Fitting a nanobody to the protein component of ribonuclease P

The surface covered by this nanobody lay where a helix met neighbouring strands on the ribonuclease P protein component from Actinomycetota. It combined hydrophobic and aromatic side chains with several arginines, which can offer a partner positive charge, hydrogen bonds and a long side chain to lie against. All structures and binding outcomes described here were predicted by computation, and none was measured in an experiment.

Target sequence: MLAAINRLTSREDFARVTRSPIRSTTKSLVGYLSKEPNLISPKVGFVVSRAIGGSVIRHRVTRQLRHASKSSLHILPPQSMVVIRATKHEQNVHNEIPRLFTALNEKAGR

Starting nanobody: EVQLVESGGGVVQPGRSLRLSCAASGFDIGDYAMHWVRQAPGKGLEWIGNIGFFDGKAYNPSLKSLVTISRDDSTNTLYLQMNSLRAEDTAIYYCARSLFAGGIGEIDYWGKGTLVTVSS

Predicted complex (target, then binder):
Amino acid sequence: MLAAINRLTSREDFARVTRSPIRSTTKSLVGYLSKEPNLISPKVGFVVSRAIGGSVIRHRVTRQLRHASKSSLHILPPQSMVVIRATKHEQNVHNEIPRLFTALNEKAGR
Amino acid sequence: EVQLVESGGGVVQPGRSLRLSCAASGFDIGDYAMHWVRQAPGKGLEWIGNIGFFDGKAYNPSLKSLVTISRDDSTNTLYLQMNSLRAEDTAIYYCARSLFAGGIGEIDYWGKGTLVTVSS
Repeated sequence: MLAAINRLTSREDFARVTRSPIRSTTKSLVGYLSKEPNLISPKVGFVVSRAIGGSVIRHRVTRQLRHASKSSLHILPPQSMVVIRATKHEQNVHNEIPRLFTALNEKAGR
Repeated sequence: EVQLVESGGGVVQPGRSLRLSCAASGFDIGDYAMHWVRQAPGKGLEWIGNIGFFDGKAYNPSLKSLVTISRDDSTNTLYLQMNSLRAEDTAIYYCARSLFAGGIGEIDYWGKGTLVTVSS
């Protein structure tokens, strides 16, 4: 389970991060990364499209993404905020998170 | 089927205000960045601005003081408020959609446009 310190919750932060030019896509995910010099550890937020399904399905997808993000948090720069948008329902969405975070981290180092 | 239908155009006197609407169907407006773009007669496309996720907004700096973009997710409608209209604001105004909140290069669907004529 993703710890509270690593959860993005502010509406203003979601709006800012989703405008970042540091972004990447996978089969079912879109990721955005904003560099945040005052953070001590990364924060991750999730947006699950209503196109994926009803509330039960979206809650399950959110839980899967939170779990996978905890396991891959070390890939992200510590001074970053990341928003992950789920756009398709895929059984193996957890496999997409390490690849997405790696791509975002690489783009952030440019 | 994705559709974007602009309305609210017409002839307006200089100095007046006008509000354009864009009705979206076939997708949820909250899942995308939404743009306004205009094209004056004989000119290229001019990006006006967009509204992204969580109502994050960006505007063309030369128009920022004259326009406001908003949306209503419950009616799936995008709006453009224009104030202090001038003759050079005469253009076809397009509503547009993109996955990312970038500029014109990110747009994947365009509306048909609505004509605004500012004439004294």

Residues are numbered sequentially along each chain, not by an antibody scheme. In the starting model, the binder's CDR2 faced the target helix bearing Arg11, Phe14, Ala15, Thr18 and Arg19. CDR3 reached the target's strand residues Arg23, Thr25, Val30 and Tyr32, while Asp31 in CDR1 met target Ser49 and Arg85. Each round began from the best design so far, called the baseline, and only improvements were carried forward.

Round 1 tried L99E in CDR3, where the leucine rested against target Val30. Predicted binding was about the same, and the baseline stood. Glu99 formed a salt bridge with target Arg85, but binder Asp31 lost its backbone hydrogen bond to that arginine, so gains and losses may have cancelled.

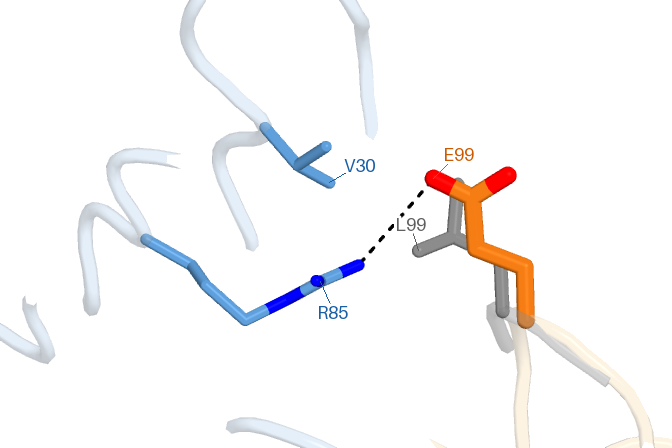
L99E is shown with target Val30 and Arg85, with the old side chain in gray, the new one in orange and target residues in blue. Only one of the repeated predictions is pictured each time, with dashes for its possible hydrogen bonds; some don't hold up in repeat predictions, and the text doesn't count them.

Round 2 made F53L in CDR2, replacing a ring that lay against target Thr18 and Arg85. The variant was predicted to bind more tightly and became the baseline. Leu53 kept the Thr18 contact but did not reach Arg85 in this model. A smaller hydrophobic group may have fitted more comfortably, although the contacts alone did not explain the gain.

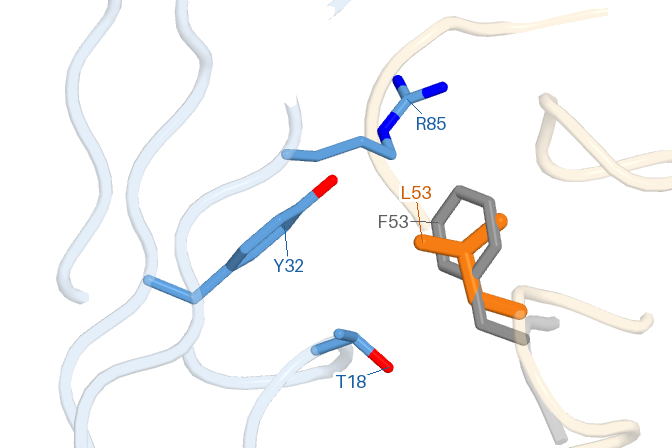
F53L is shown with target Thr18, Tyr32 and Arg85.

Round 3 combined A58Y in CDR2 with E106Y in CDR3. Ala58 had only grazed target Arg19, whereas Glu106 had formed a salt bridge with target Arg23. The pair was predicted to destabilize the complex greatly and was dropped. The nanobody could no longer be placed reliably on the target. Added bulk or the lost negative charge could have been responsible, but the effects could not be separated.

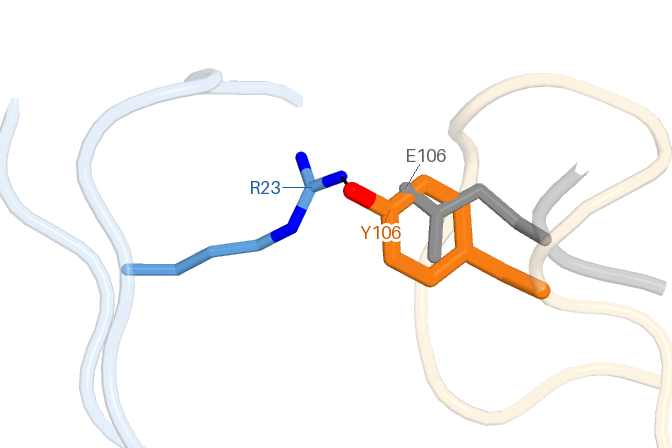
E106Y is shown with target Arg23.

In round 4, L53T and K57Q changed CDR2 residues that had contacted target Thr18 and brushed target Arg19, respectively. The result was a far poorer predicted binder, so Leu53 and Lys57 stayed. No dependable model of the complex emerged. Threonine may have been too short and polar for a site that accepted leucine and phenylalanine, though K57Q could also have contributed.

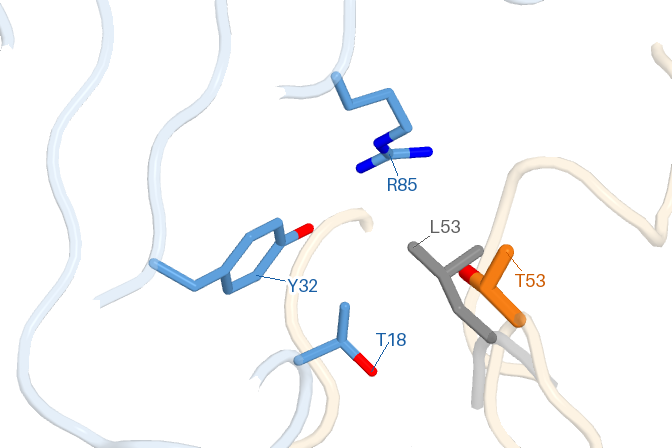
L53T appears beside target Thr18, Tyr32 and Arg85.

Round 5 repeated L99E, now alongside Leu53, again replacing a leucine that touched target Val30. Predicted binding was essentially unchanged, and the edit was not kept. This time Glu99 found no lasting partner, and binder Phe100 lost its contact with target Thr25. Both rounds at position 99 suggested that the leucine's contact with Val30 contributed little.

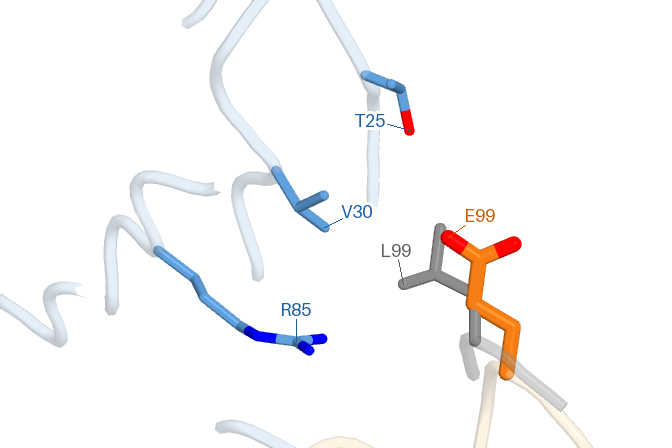
L99E appears beside target Thr25, Val30 and Arg85.

Round 6 introduced N50F in CDR2, where the asparagine had formed a hydrogen bond with target Arg19. This design was predicted to bind much more weakly and was discarded. Its placement on the target was uncertain. Phenylalanine lacks the amide oxygen that can accept a hydrogen bond from arginine, and its ring may also have crowded the base of the loop.

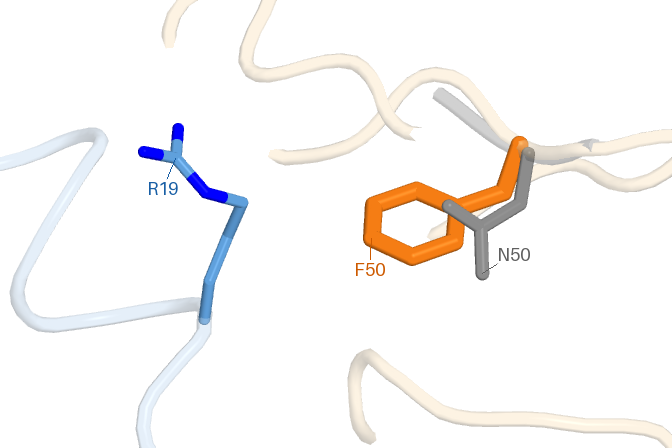
N50F is shown with target Arg19.

Round 7 tested G52Y at a CDR2 glycine that made only glancing contact with target Arg19. The edit was predicted to stabilize the complex and joined F53L in the baseline. Tyr52 lay against target Thr18, Arg19 and Tyr32 and formed a hydrogen bond with Tyr32. It probably filled space that glycine had left empty between the target's helix and strands.

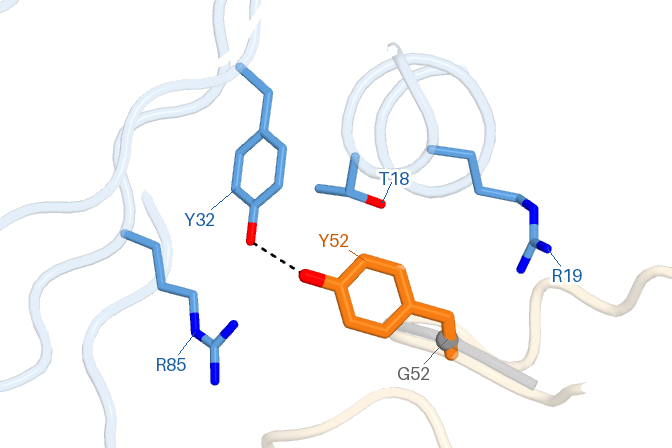
G52Y is shown among target Thr18, Arg19, Tyr32 and Arg85.

Round 8 reversed a charge with K57E, at the CDR2 lysine on the fringe of target Arg19. The variant was predicted to bind more weakly, and lysine was retained. Glu57 also made only marginal contact with Arg19, so an acid near an arginine did not automatically yield a salt bridge. The contacts left the decline unexplained.

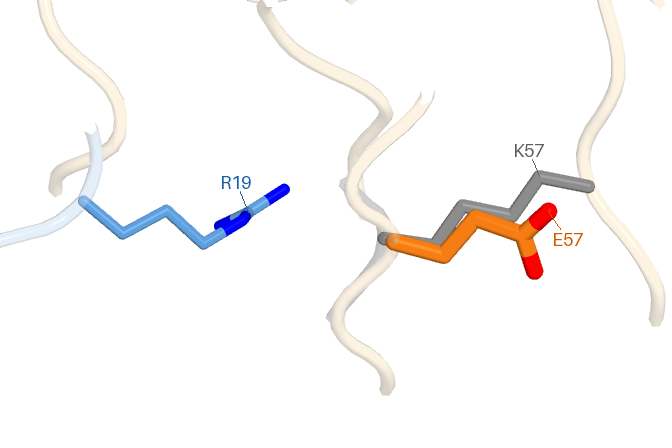
K57E is shown with target Arg19.

Round 9 paired F54P with D55N in CDR2. Phe54 had nestled among target Arg11, Phe14, Ala15 and Val47, and Asp55 had formed a salt bridge with Arg11. Together the edits were predicted to destabilize the complex severely, and neither was kept. No reliable binding arrangement was found. The missing ring, the neutralized charge and proline's restriction of the backbone were all plausible causes.

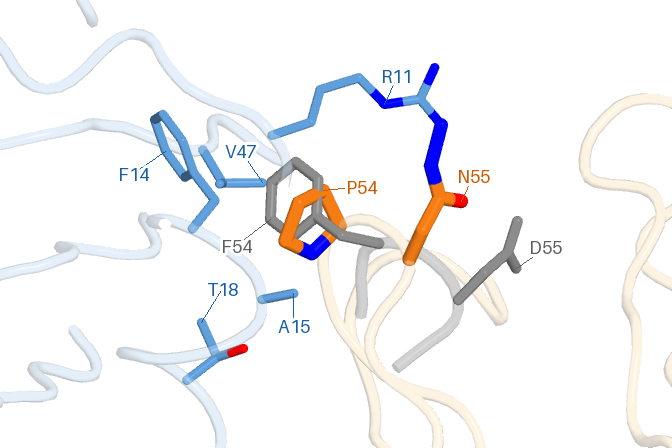
F54P and D55N are shown with target Arg11, Phe14, Ala15, Thr18 and Val47.

In round 10, G56W replaced a CDR2 glycine whose backbone formed a hydrogen bond with target Arg19. A much poorer predicted binder resulted, and the baseline stood. Yet Trp56 preserved that bond and pressed against target Ala15 and Arg19, while binder Phe54 gained a backbone hydrogen bond to target Arg11. These added contacts did not account for the outcome. Perhaps the loop needed a backbone shape that glycine adopts more easily than other residues.

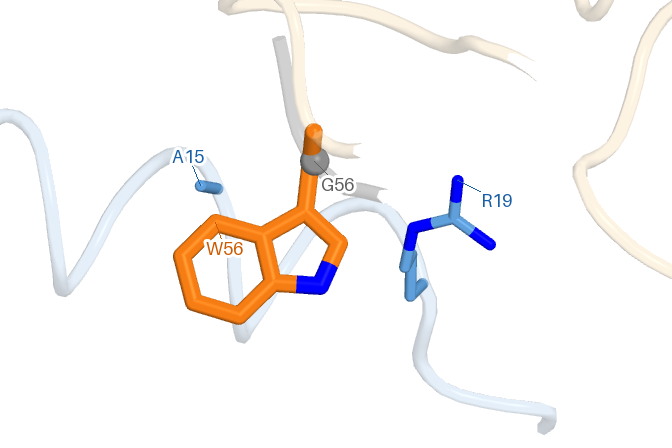
G56W appears beside target Ala15 and Arg19.

Round 11 made A101G in CDR3, trimming an alanine that leaned on target Arg19. The design was predicted to bind more weakly and was set aside. Gly101 made a backbone hydrogen bond to Arg19 in place of the packing contact. That bond may not have repaid the loss of the methyl group and the greater flexibility of the loop.

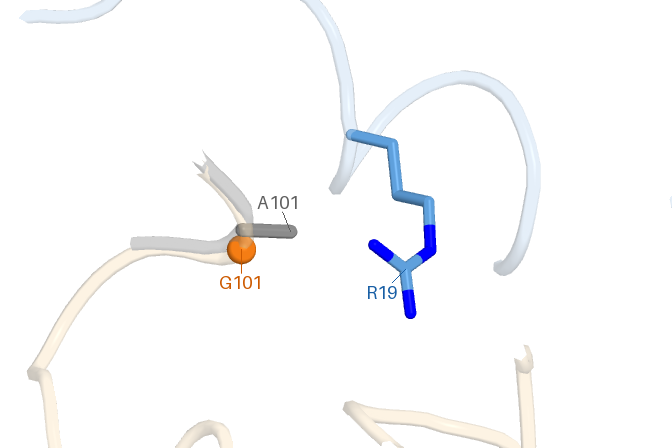
A101G is shown with target Arg19.

Round 12 combined Y52D and G56K. Tyr52 had contacted target Thr18, Arg19 and Tyr32, with a hydrogen bond to Tyr32, and Gly56 had bonded to Arg19 through its backbone. The variant was predicted to bind far more weakly and was rejected. It had no well-defined position on the target. Either the loss of the ring or the replacement of glycine could have disrupted CDR2.

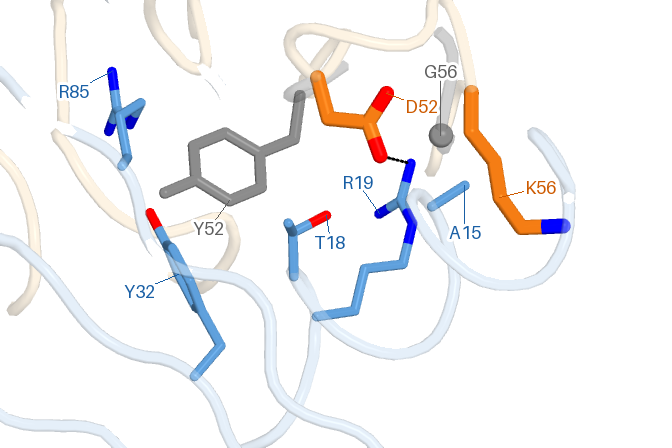
Y52D and G56K are shown with target Ala15, Thr18, Arg19, Tyr32 and Arg85.

Round 13 brought together N50G and K57W, at the asparagine that bonded to target Arg19 and the lysine that scarcely reached it. The combination was predicted to destabilize the complex greatly, leaving the baseline in place. The model was too uncertain to give contacts. As in round 6, losing the Asn50 hydrogen bond was a possible cause, but the bulky tryptophan could not be ruled out.

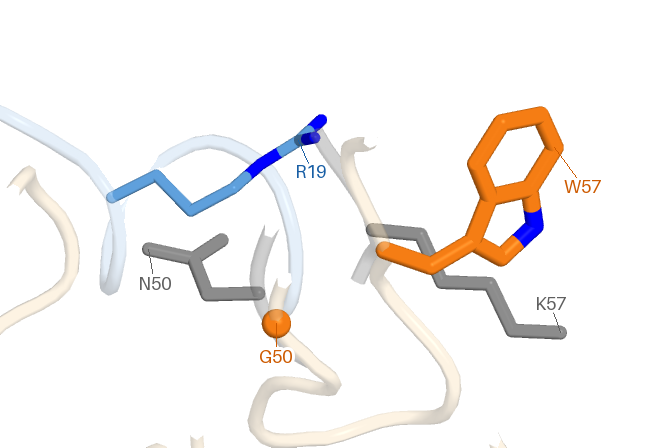
N50G and K57W are shown with target Arg19.

Round 14 applied Y52D alone, removing the tyrosine that spanned target Thr18, Arg19 and Tyr32. This was a far poorer predicted binder and was not adopted. Again there was no trustworthy placement, showing that Y52D could do such damage without G56K. Despite the nearby positive charges, aspartate was probably too short to fill the space or reach Tyr32.

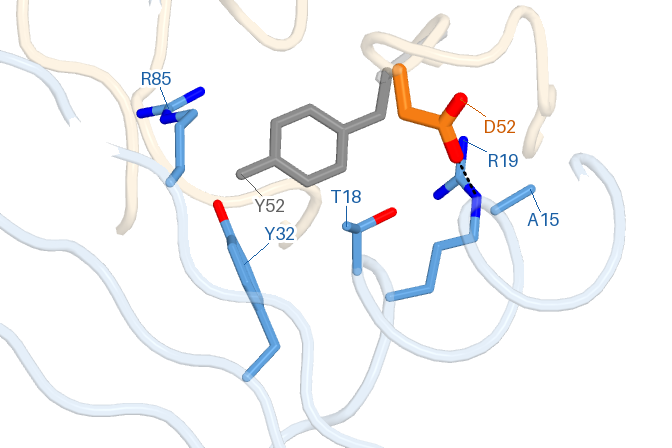
Y52D is shown among target Ala15, Thr18, Arg19, Tyr32 and Arg85.

In round 15, Y52F removed only the hydroxyl from the same tyrosine, the hydrogen-bond partner of target Tyr32. The nanobody was predicted to bind much more weakly, so Tyr52 remained. Phe52 still lay against target Thr18 and Arg19 but lost both the bond and the packing with Tyr32. The hydroxyl therefore appeared central to the value of this position.

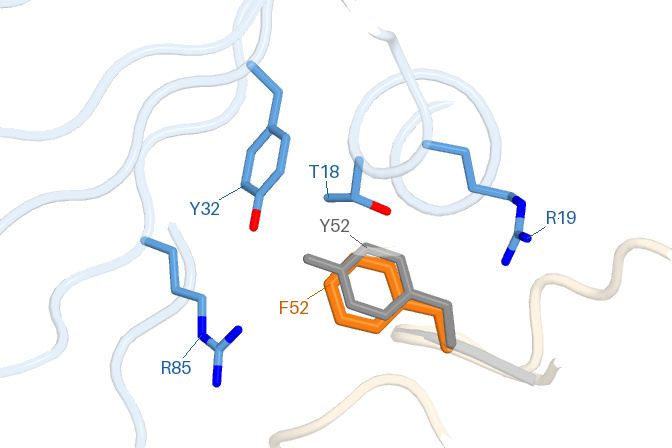
Y52F is shown with target Thr18, Arg19, Tyr32 and Arg85.

Round 16 placed prolines in CDR3 through A101P and G103P. Ala101 had rested on target Arg19, while Gly103 had no persistent contact with the target. The result was a better predicted binder, and both edits entered the baseline. Pro101 kept the Arg19 contact, Pro103 found no steady partner, and binder Glu106 lost its salt bridge with target Arg23. The contacts did not explain the gain. Prolines may have stiffened the loop in a suitable shape, consistent with the setback from glycine at 101, but neither edit could be credited alone.

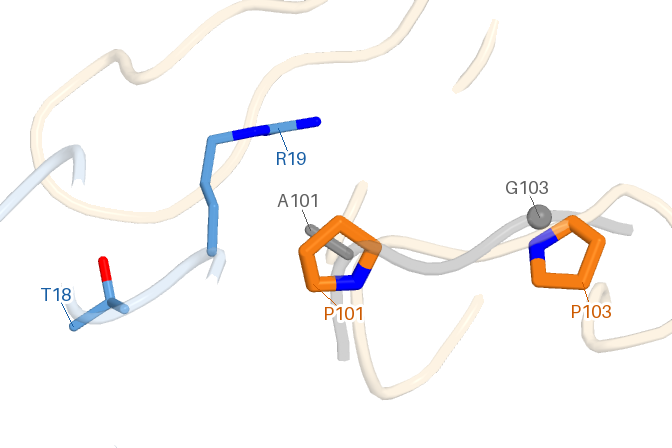
A101P and G103P are shown with target Thr18 and Arg19.

Round 17 tried I29L in CDR1, at a residue with no sustained target contact. Predicted binding stayed about level, and Ile29 was retained. Leu29 did not engage the target either, which probably explained why this conservative exchange mattered so little.

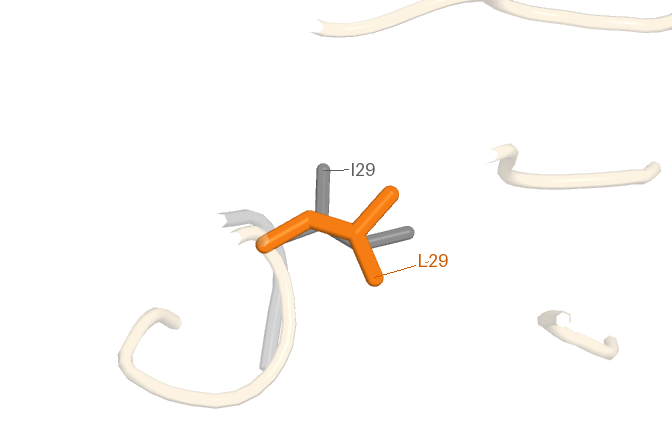
I29L is shown with no target residue close enough to be drawn.

Round 18 applied Y52F to the proline-containing baseline, in which Tyr52 lay against target Thr18 and Tyr32 and formed hydrogen bonds with Tyr32 and Arg85. The edit was predicted to destabilize the complex greatly and was discarded. Phe52 contacted target Thr18 and Arg19 but made neither bond, reinforcing the inference that the hydroxyl mattered.

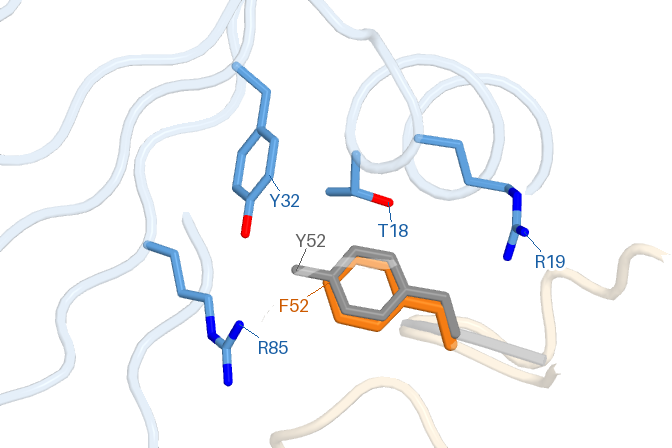
Y52F appears beside target Thr18, Arg19, Tyr32 and Arg85.

Round 19 made F54M, replacing the CDR2 ring seated among target Arg11, Phe14, Ala15 and Val47. The variant was predicted to bind more weakly, and Phe54 stayed. Met54 touched Phe14 and Ala15 but not Arg11 or Val47, while binder Tyr52 regained contact with target Arg19. A slender, flexible chain apparently covered this patch less fully than a broad ring.

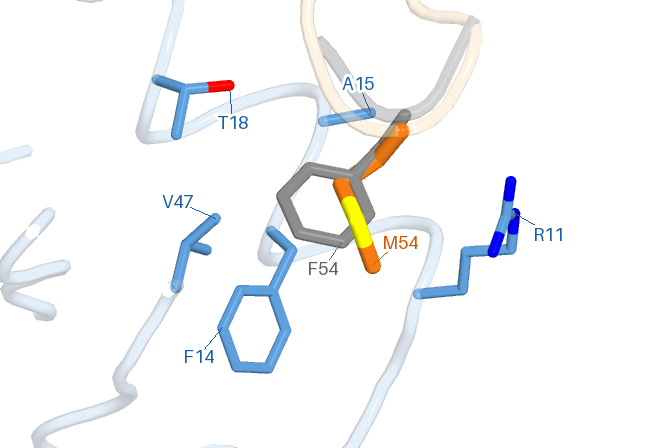
F54M is shown with target Arg11, Phe14, Ala15, Thr18 and Val47.

The best design overall came from round 16 and carried F53L, G52Y, A101P and G103P. It was a far better predicted binder than the starting nanobody, and its interface was modelled with confidence.

Final nanobody: EVQLVESGGGVVQPGRSLRLSCAASGFDIGDYAMHWVRQAPGKGLEWIGNIYLFDGKAYNPSLKSLVTISRDDSTNTLYLQMNSLRAEDTAIYYCARSLFPGPIGEIDYWGKGTLVTVSS

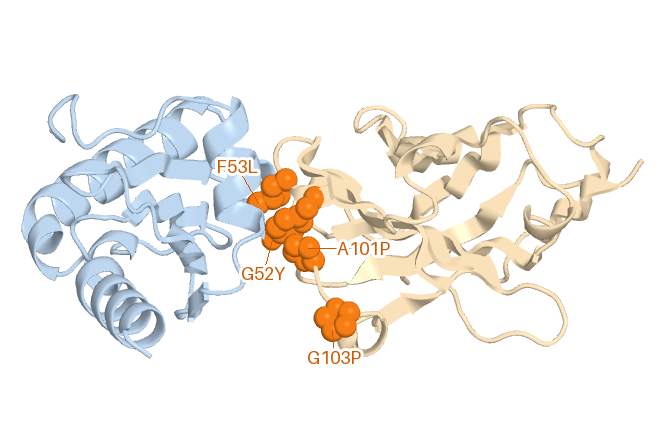
The whole final complex is shown with the target in pale blue, the binder in pale orange and the side chains that differ from the start as orange spheres.

For this target, the predictions favored an interface carried mainly by CDR2. Binder position 52 called for tyrosine, with its ring against target Thr18 and Tyr32 and hydrogen bonds to Tyr32 and Arg85. Leucine suited position 53, where it touched target Thr18 and Arg85 in the final model, and phenylalanine suited position 54 on the patch of target Arg11, Phe14, Ala15 and Val47. Around this core, binder Asn50 and the Gly56 backbone formed hydrogen bonds with target Arg19, while binder Asp55 and Asp31 formed salt bridges with target Arg11 and Arg85, respectively. In CDR3, the predictions favored prolines at 101 and 103 as a pair, and Phe100 covered target Arg23 and Val30, although it, like Asp31, was never varied.

The predictions disfavored removing the hydroxyl at binder position 52 or the ring at 54, placing large aromatic groups at 50 or 56, and putting glycine at 101. They also gave no reward for acids added at 52, 57 or 99, despite the target's many arginines. What they favored was a close hydrophobic fit, supported by well-placed hydrogen bonds and probably by loops able to hold the required shape.